Target, a bacterial DUF1492 domain-containing protein: MNAKEYLKQAFYLDKRINSKLEQVESLNALATKATSTLSDMPKSPNRGTSKLEDTIIKIVDLQEEINRDIDKLVDLKKEIVRTIKKIEDKELQVVLEKRYLCFESWEKIAVEMNYSIQHIFRLHSKALKNIEI

Starting binder, a nanobody (VHH): QVQLVESGGGLVQAGGSLRLSCAASGLTLSDYLLGWFRQAPGKEREFVAAIFPNGGTHYADSVKGRFTISRDNSKNTQYLQMNSLKPEDTAVYYCAALTTGSRTRYSPIAYWGQGTQVTVSS

The predicted pose of the binder on its target:
């Protein structure tokens, strides 16, 4: 695994968490709608109750997956922080922190550090060469 | 800050009754999908009962007619009334509050209690 792949692990896990959060919101909306139908008089109790139970189980399973993924993300970020801190040049550390721990765009990093985007790319390339995995 | 605390578990003879309570602090239970789950040794956790913000309820087939989920919004507490208990109901029972609607990405989606043991003897 190269340095860039190593550092991007947190970003990809973050995107997976967001995807699962969207799925949970969708399932919650379905469960709420189905419950409103059942609360007065169930018309097909076996069919309706079976679908609702399945939806609730899926919500719980996704939330458990999200919790595990968040725990992994916290641990992964701690590992990445330790790896970045091994770099002597503090400016290179800041570029990597902003990009791979804060998930900032290159344009935002350039503005915040008062550099051109081209200079940020040079710092980033230099920083990757200094990563010890 | 958010805490769910179960109480009311214990040892009971078959055919007996127990009432589990789950008191919440740091959240308003009426905003959540509330539930009870259980896990027997060596088995996967299974769904028992749910109550939705609109008051609708749902039960697993294995407990229908014997268990009743409810909540008291004034006490910020949910309940599971368990009647006609069987040895198969022996498990650790967990209360849960599941987030509905949009939440911040790092807010917990589900809150869980620590669990309370229910043992039904023959």
């Amino acid at each position: 695994m190269n340095a860039k792949e190593y550092l991007k692990q947190a970003f990809y896990l973050d995107k997976r968490i967001n995807s699962k959060l969207e799925q949970v919101e969708s399932l919650n909306a379905l469960a709420t709608k189905a419950t409103s139908t059942l609360s007065d008089m169930p018309k097909s109790p076996n069919r309706g109750t079976s679908k609702l139970e399945d939806t609730i189980i899926k919500i719980v399973d996704l939330q458990e997956e999200i919790n595990r993924d968040i725990d992994k993300l916290v641990d992964l970020k701690k590992e990445i922080v330790r790896t970045i801190k091994k770099i002597e040049d503090k400016e290179l550390q800041v570029v990597l922190e902003k990009r791979y721990l804060c998930f900032e765009s290159w344009e935002k990093i350039a503005v915040e550090m008062n550099y051109s985007i081209q200079h940020i790319f040079r710092l980033h390339s230099k920083a990757l060469k200094n990563i010890e995995i | 800050q958010v805490q769910l605390v179960e109480s009311g578990g214990g040892l009971v003879q078959a055919g007996g009754s127990l009432r589990l309570s789950c008191a919440a602090s740091g959240l308003t239970l009426s905003d959540y999908l509330l539930g009870w789950f259980r896990q027997a040794p060596g088995k996967e956790r299974e769904f028992v009962a749910a109550i939705f913000p609109n008051g609708g309820t749902h039960y697993a087939d294995s407990v229908k007619g014997r268990f009743t989920i409810s909540r008291d919004n004034s006490k910020n507490t949910q309940y599971l009334q368990m009647n006609s208990l069987k040895p198969e109901d022996t498990a650790v029972y967990y209360c849960a509050a599941l987030t509905t609607g949009s939440r911040t990405r790092y807010s917990p989606i589900a809150y869980w209690g620590q669990g309370t043991q229910v043992t039904v003897s023959s």

The site lies on the target's helices, between its residues D14 and V74. Numbering is sequential along each chain, without an antibody scheme. Residues belong to the nanobody unless labelled as the target's, and each round mutates the working design, the best so far. Structures and binding effects may be plausible, but all are computed rather than measured.

## Round 1

Q: T99A+Y106L+I109V alters CDR3 of the starting design, which has no reliable pose from which to read contacts. Is the combination predicted to favour or disfavour binding?

A: It favours predicted binding and becomes the working design. A99 makes a backbone hydrogen bond to target Q63, and L106 rests on target V74. V109 packs against target Q63 and I66, with a backbone hydrogen bond to target N67. These aliphatic side chains probably suit the helix surface, though no single mutation can take the credit.

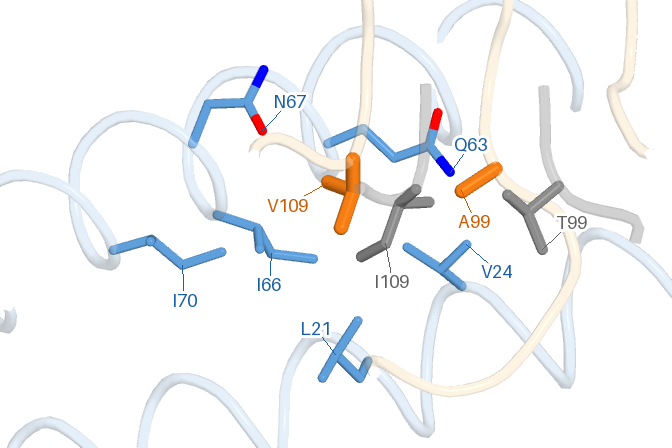
I109V and T99A near target Q63, I66 and N67, with old side chains gray, new ones orange and target residues blue. These views use one predicted model apiece and draw its polar contacts as dashes; the description keeps to bonds found in a majority of the models.

## Round 2

Q: G101 in CDR3 only grazes target E25. Is G101F predicted to improve on the working design?

A: No, it is a step backward. The variant has no dependable pose, perhaps because the loop needs glycine's flexibility or cannot house a ring.

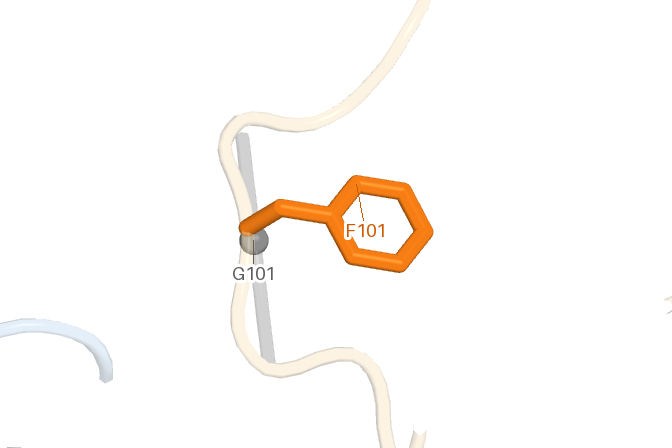
G101F, with no target residue near enough to draw.

## Round 3

Q: R105 in CDR3 has no lasting contact with the target. Going by the predictions, should R105S be avoided?

A: No, it boosts predicted binding and is carried forward. S105 makes no consistent contact either, so the contacts do not explain the gain.

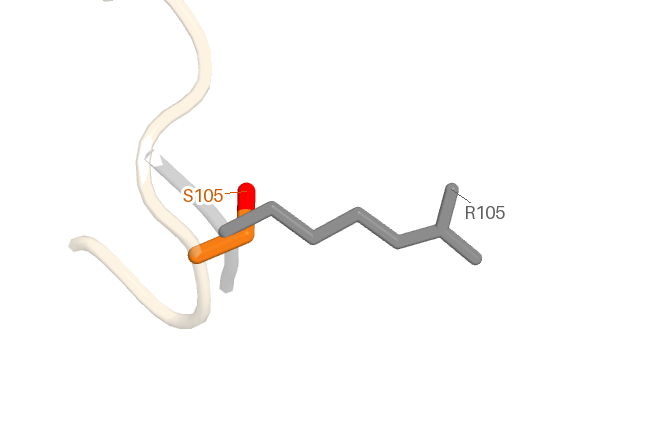
R105S, with no target residue within drawing range.

## Round 4

Q: L33 in CDR1 brushes target N28 and I59, T57 in CDR2 has no stable contact, and A99's backbone bonds to target Q63. Is predicted binding impaired by L33F+T57S+A99L?

A: Yes, it is impaired. F33 packs against target I56 and I59, S57 grazes target T35, and L99's backbone bonds to target N28 as well as Q63. However, F52 loses its packing with target T32, and A110 with target Q63. The larger side chains may gain their contacts by shifting the rest of the interface.

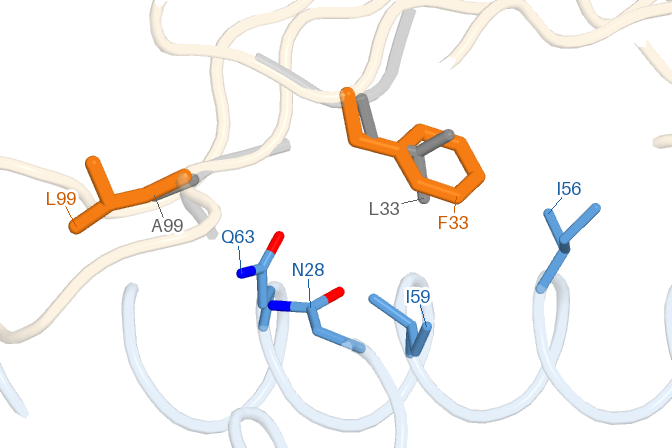
A99L and L33F with target N28, I56, I59 and Q63.

## Round 5

Q: In CDR2, F52 lies against target A31, T32, T35 and I56, while T57 and Y59 make no regular contact. Comment on the predicted effect of F52N+T57V+Y59F.

A: It strongly disfavours predicted binding, and no trustworthy pose remains. F52N is the likeliest cause, since a small amide cannot cover the methyl-rich patch that the ring occupies, but it is not tested alone.

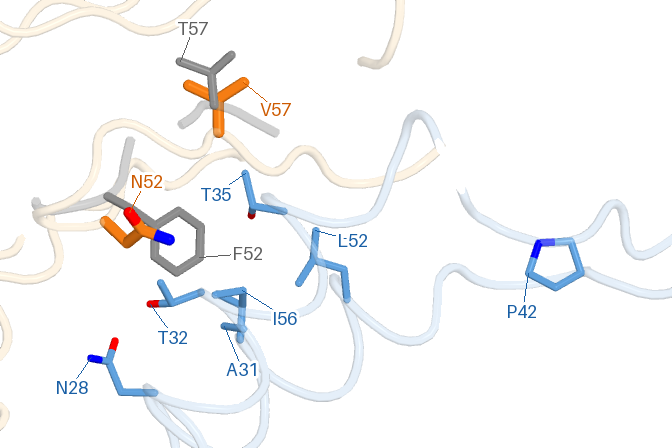
F52N and T57V, with target residues including A31, T32, T35 and I56.

## Round 6

Q: V109 packs against target Q63 and I66, and its backbone bonds to target N67. Is V109T predicted to be an improvement?

A: No, it is roughly equal, so V109 stays. Threonine, similar in shape, keeps the I66 packing and the backbone bond. It adds hydrogen bonds to target Q63 and N67, while L98 loses its packing with target Q63. The new bonds may only repay the cost of taking a hydroxyl out of water.

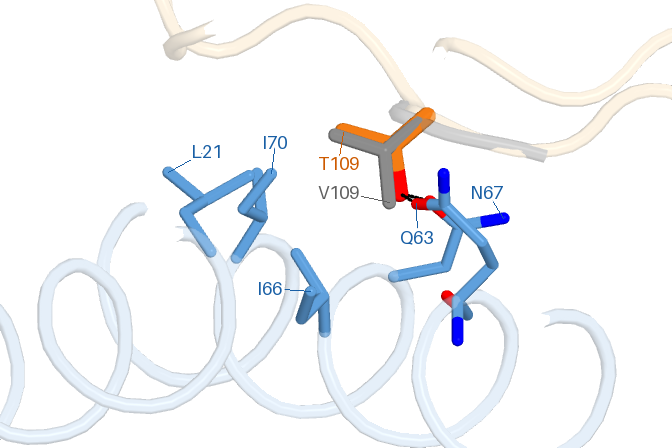
V109T beside target Q63, I66 and N67.

## Round 7

Q: L33 lightly touches target N28 and I59, F52 covers the patch around target T32, and N54 in CDR2 hydrogen-bonds to target S36. Do the predictions advise against L33V+F52K+N54D?

A: Yes, predicted binding drops sharply and the pose becomes uncertain. Putting a charged lysine on a largely nonpolar patch is probably costly, though all three mutations could contribute.

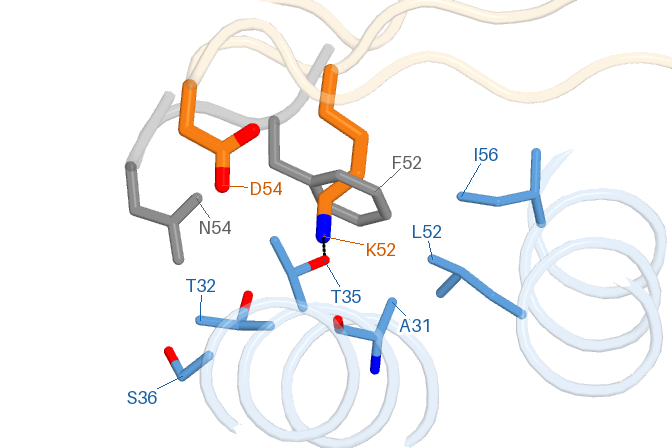
F52K and N54D, with target residues including T32, T35, S36 and I56.

## Round 8

Q: Does N54D alone, at the residue that hydrogen-bonds to target S36, impair predicted binding?

A: Yes, though less than the previous combination. D54 loses that bond and only skims target T32, while F52 stops packing against target T32 and T35. Aspartate carries a charge and lacks asparagine's hydrogen-bond donor, and either difference could unsettle CDR2.

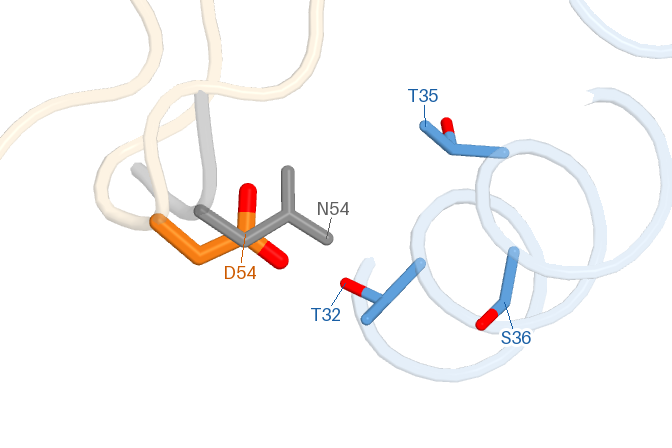
N54D with target T32, T35 and S36.

## Round 9

Q: H58 in CDR2 nestles against target T49, L52, E53 and I56. Does H58R favour or disfavour predicted binding?

A: It heavily disfavours it, leaving no reliable pose. Arginine might seem a good partner for target E53, but histidine's compact ring probably fits among these side chains in a way that a long, charged chain cannot.

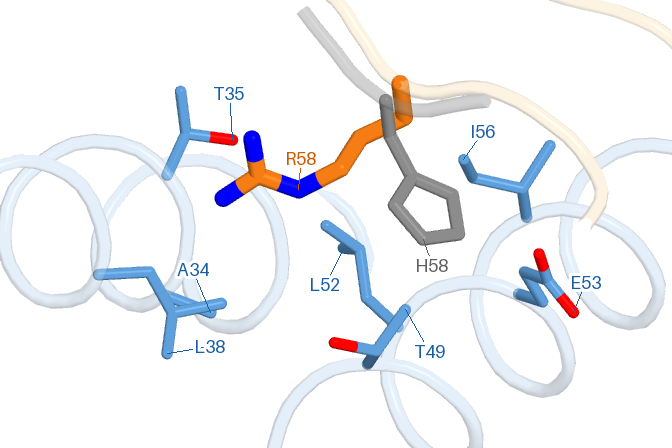
H58R, with target residues including T49, L52, E53 and I56.

## Round 10

Q: L33 makes only glancing contact with target N28 and I59. Is L33D predicted to beat the working design?

A: No, it is a large step backward, with no settled pose. Leucine may help support the neighbouring loops, and a carboxylate would be poorly placed beside nonpolar target I59.

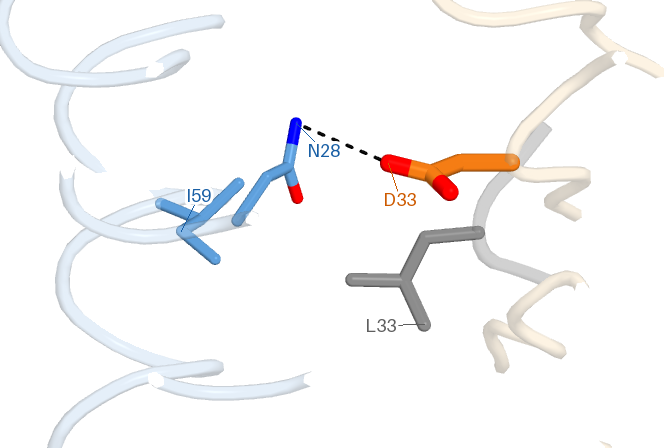
L33D with target N28 and I59.

## Round 11

Q: A99's backbone bonds to target Q63, L106 rests on target V74, and S107 in CDR3 grazes target I70. On the computed evidence, should A99D+L106V+S107G be avoided?

A: Yes, predicted binding drops. D99 keeps the backbone bond and G107 still grazes target I70, but the shorter V106 has no steady contact. T100 gains packing with target V24 and a hydrogen bond to target N28, while framework W112 loses its bond to target E64. The loop seems to shift, and the blame cannot be assigned to one mutation.

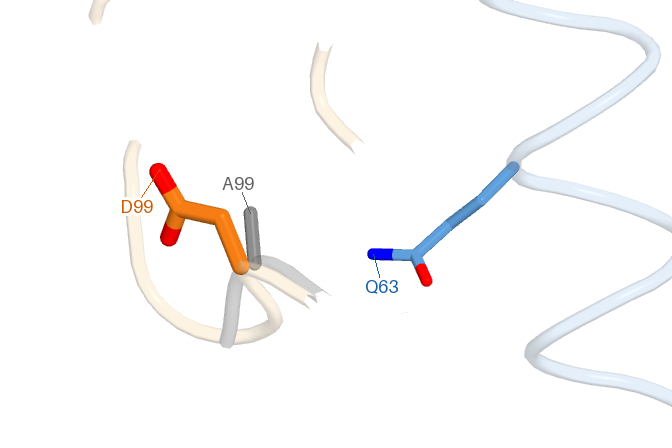
A99D with target Q63.

## Round 12

Q: H58 sits against target T49, L52, E53 and I56, L98 in CDR3 against target V60 and Q63, and L106 against target V74. Is predicted binding impaired by H58D+L98R+L106R?

A: Yes, severely, and no credible pose emerges. Each mutation puts a charge where a side chain packs against nonpolar groups, which probably explains the loss. D58 could also repel target E53.

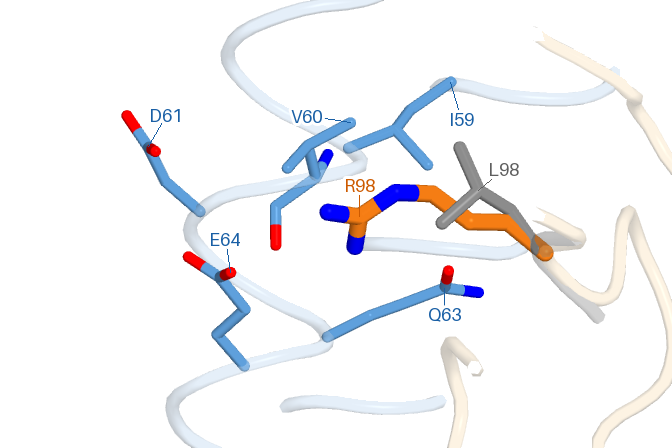
L98R laid onto the earlier design's pose, with target I59, V60, D61, Q63 and E64.

## Round 13

Q: F52 covers target A31, T32, T35 and I56, L106 meets target V74, and S107 brushes target I70. Comment on the expected effect of F52V+L106A+S107K.

A: It greatly disfavours predicted binding, and the pose is unresolved. Positions 52 and 106 stay hydrophobic but shrink, suggesting that size matters too, although the added lysine may share the blame.

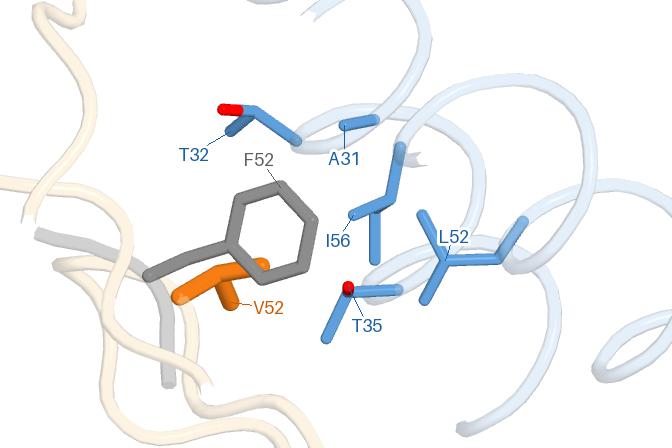
F52V with target A31, T32, T35, L52 and I56.

## Round 14

Q: A110 in CDR3 packs against target Q63, and its backbone bonds to target N67. Is A110L predicted to improve on the working design?

A: Yes, by a wide margin, and it is carried forward. L110 keeps both contacts and reaches target E64, while L98 gains packing with target I59. Leucine probably fills space that alanine leaves open, lying along the methylene groups of glutamine and glutamate. Polar residues can offer nonpolar surface too.

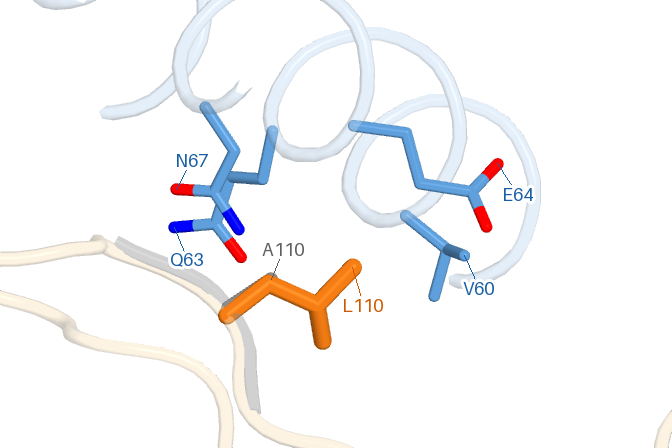
A110L with target V60, Q63, E64 and N67.

## Round 15

Q: P108 in CDR3 skims target N67, V109 packs against target Q63 and I66, and L110 against target Q63 and E64. Both V109 and L110 make backbone bonds to target N67. Do the predictions suggest avoiding P108R+V109I+L110A?

A: Yes, predicted binding falls steeply, with no dependable pose. L110A undoes the previous gain, but earlier designs hold a pose with alanine there. Losing proline's rigidity or restoring the bulkier I109 therefore probably adds to the damage.

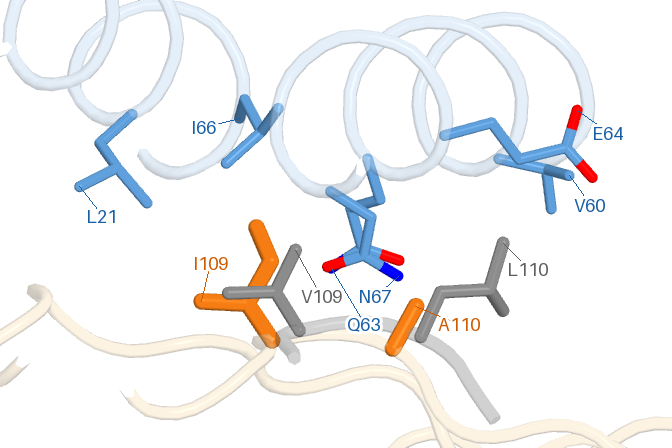
V109I and L110A, with target residues including Q63, E64, I66 and N67.

## Round 16

Q: L33 now just brushes target N28. Is predicted binding impaired by L33Y?

A: Yes, greatly. Y33 packs against target N28, so the closer contact does not explain the loss. Together with the other replacements here, this suggests that leucine's size and nonpolar shape suit the position, perhaps by supporting nearby loops.

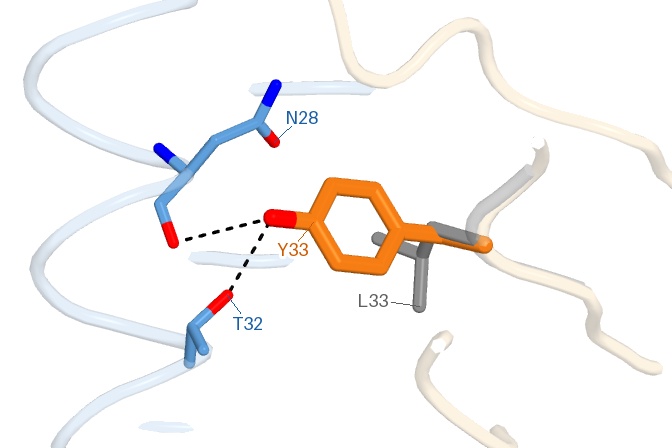
L33Y with target N28 and T32.

## The design and its target

The best design comes from round 14 and carries T99A+R105S+Y106L+I109V+A110L. It is predicted to bind far better than the start, with moderate confidence in the modelled interface.

Final sequence: QVQLVESGGGLVQAGGSLRLSCAASGLTLSDYLLGWFRQAPGKEREFVAAIFPNGGTHYADSVKGRFTISRDNSKNTQYLQMNSLKPEDTAVYYCAALATGSRTSLSPVLYWGQGTQVTVSS

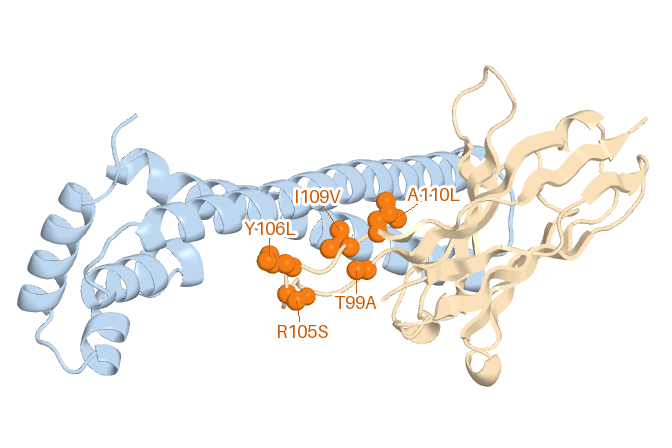
The whole final complex, with the target pale blue, the binder pale orange and side chains that differ from the start as orange spheres.

The predictions favour aliphatic CDR3 side chains along the target helix from I59 to V74: leucine at 98, 106 and 110, and valine or threonine at 109. Small A99 accompanies them, and backbone hydrogen bonds join A99 to target Q63 and positions 109 and 110 to target N67. Serine is preferred to arginine at 105, for reasons the contacts leave open.

In CDR2, they favour rings at F52 and H58, on the target patches around T32 and L52, and asparagine over aspartate at 54. The evidence for F52, L98 and L106 comes only from combined mutations.

Other modelled contacts are untested by mutation. Framework F37, F47 and W112 pack along the target surface from E53 to V60, and R45 forms a salt bridge with target E64. In CDR3, T100 meets target N28, S102 hydrogen-bonds to target E25, and R103 pairs with target D14 while contacting target I17, N18 and L21.

The predictions argue against adding charge at packing positions, shrinking the main hydrophobic side chains, placing a ring at G101, or replacing L33, however light its contact looks. They reward a close nonpolar fit that leaves the existing contacts in place.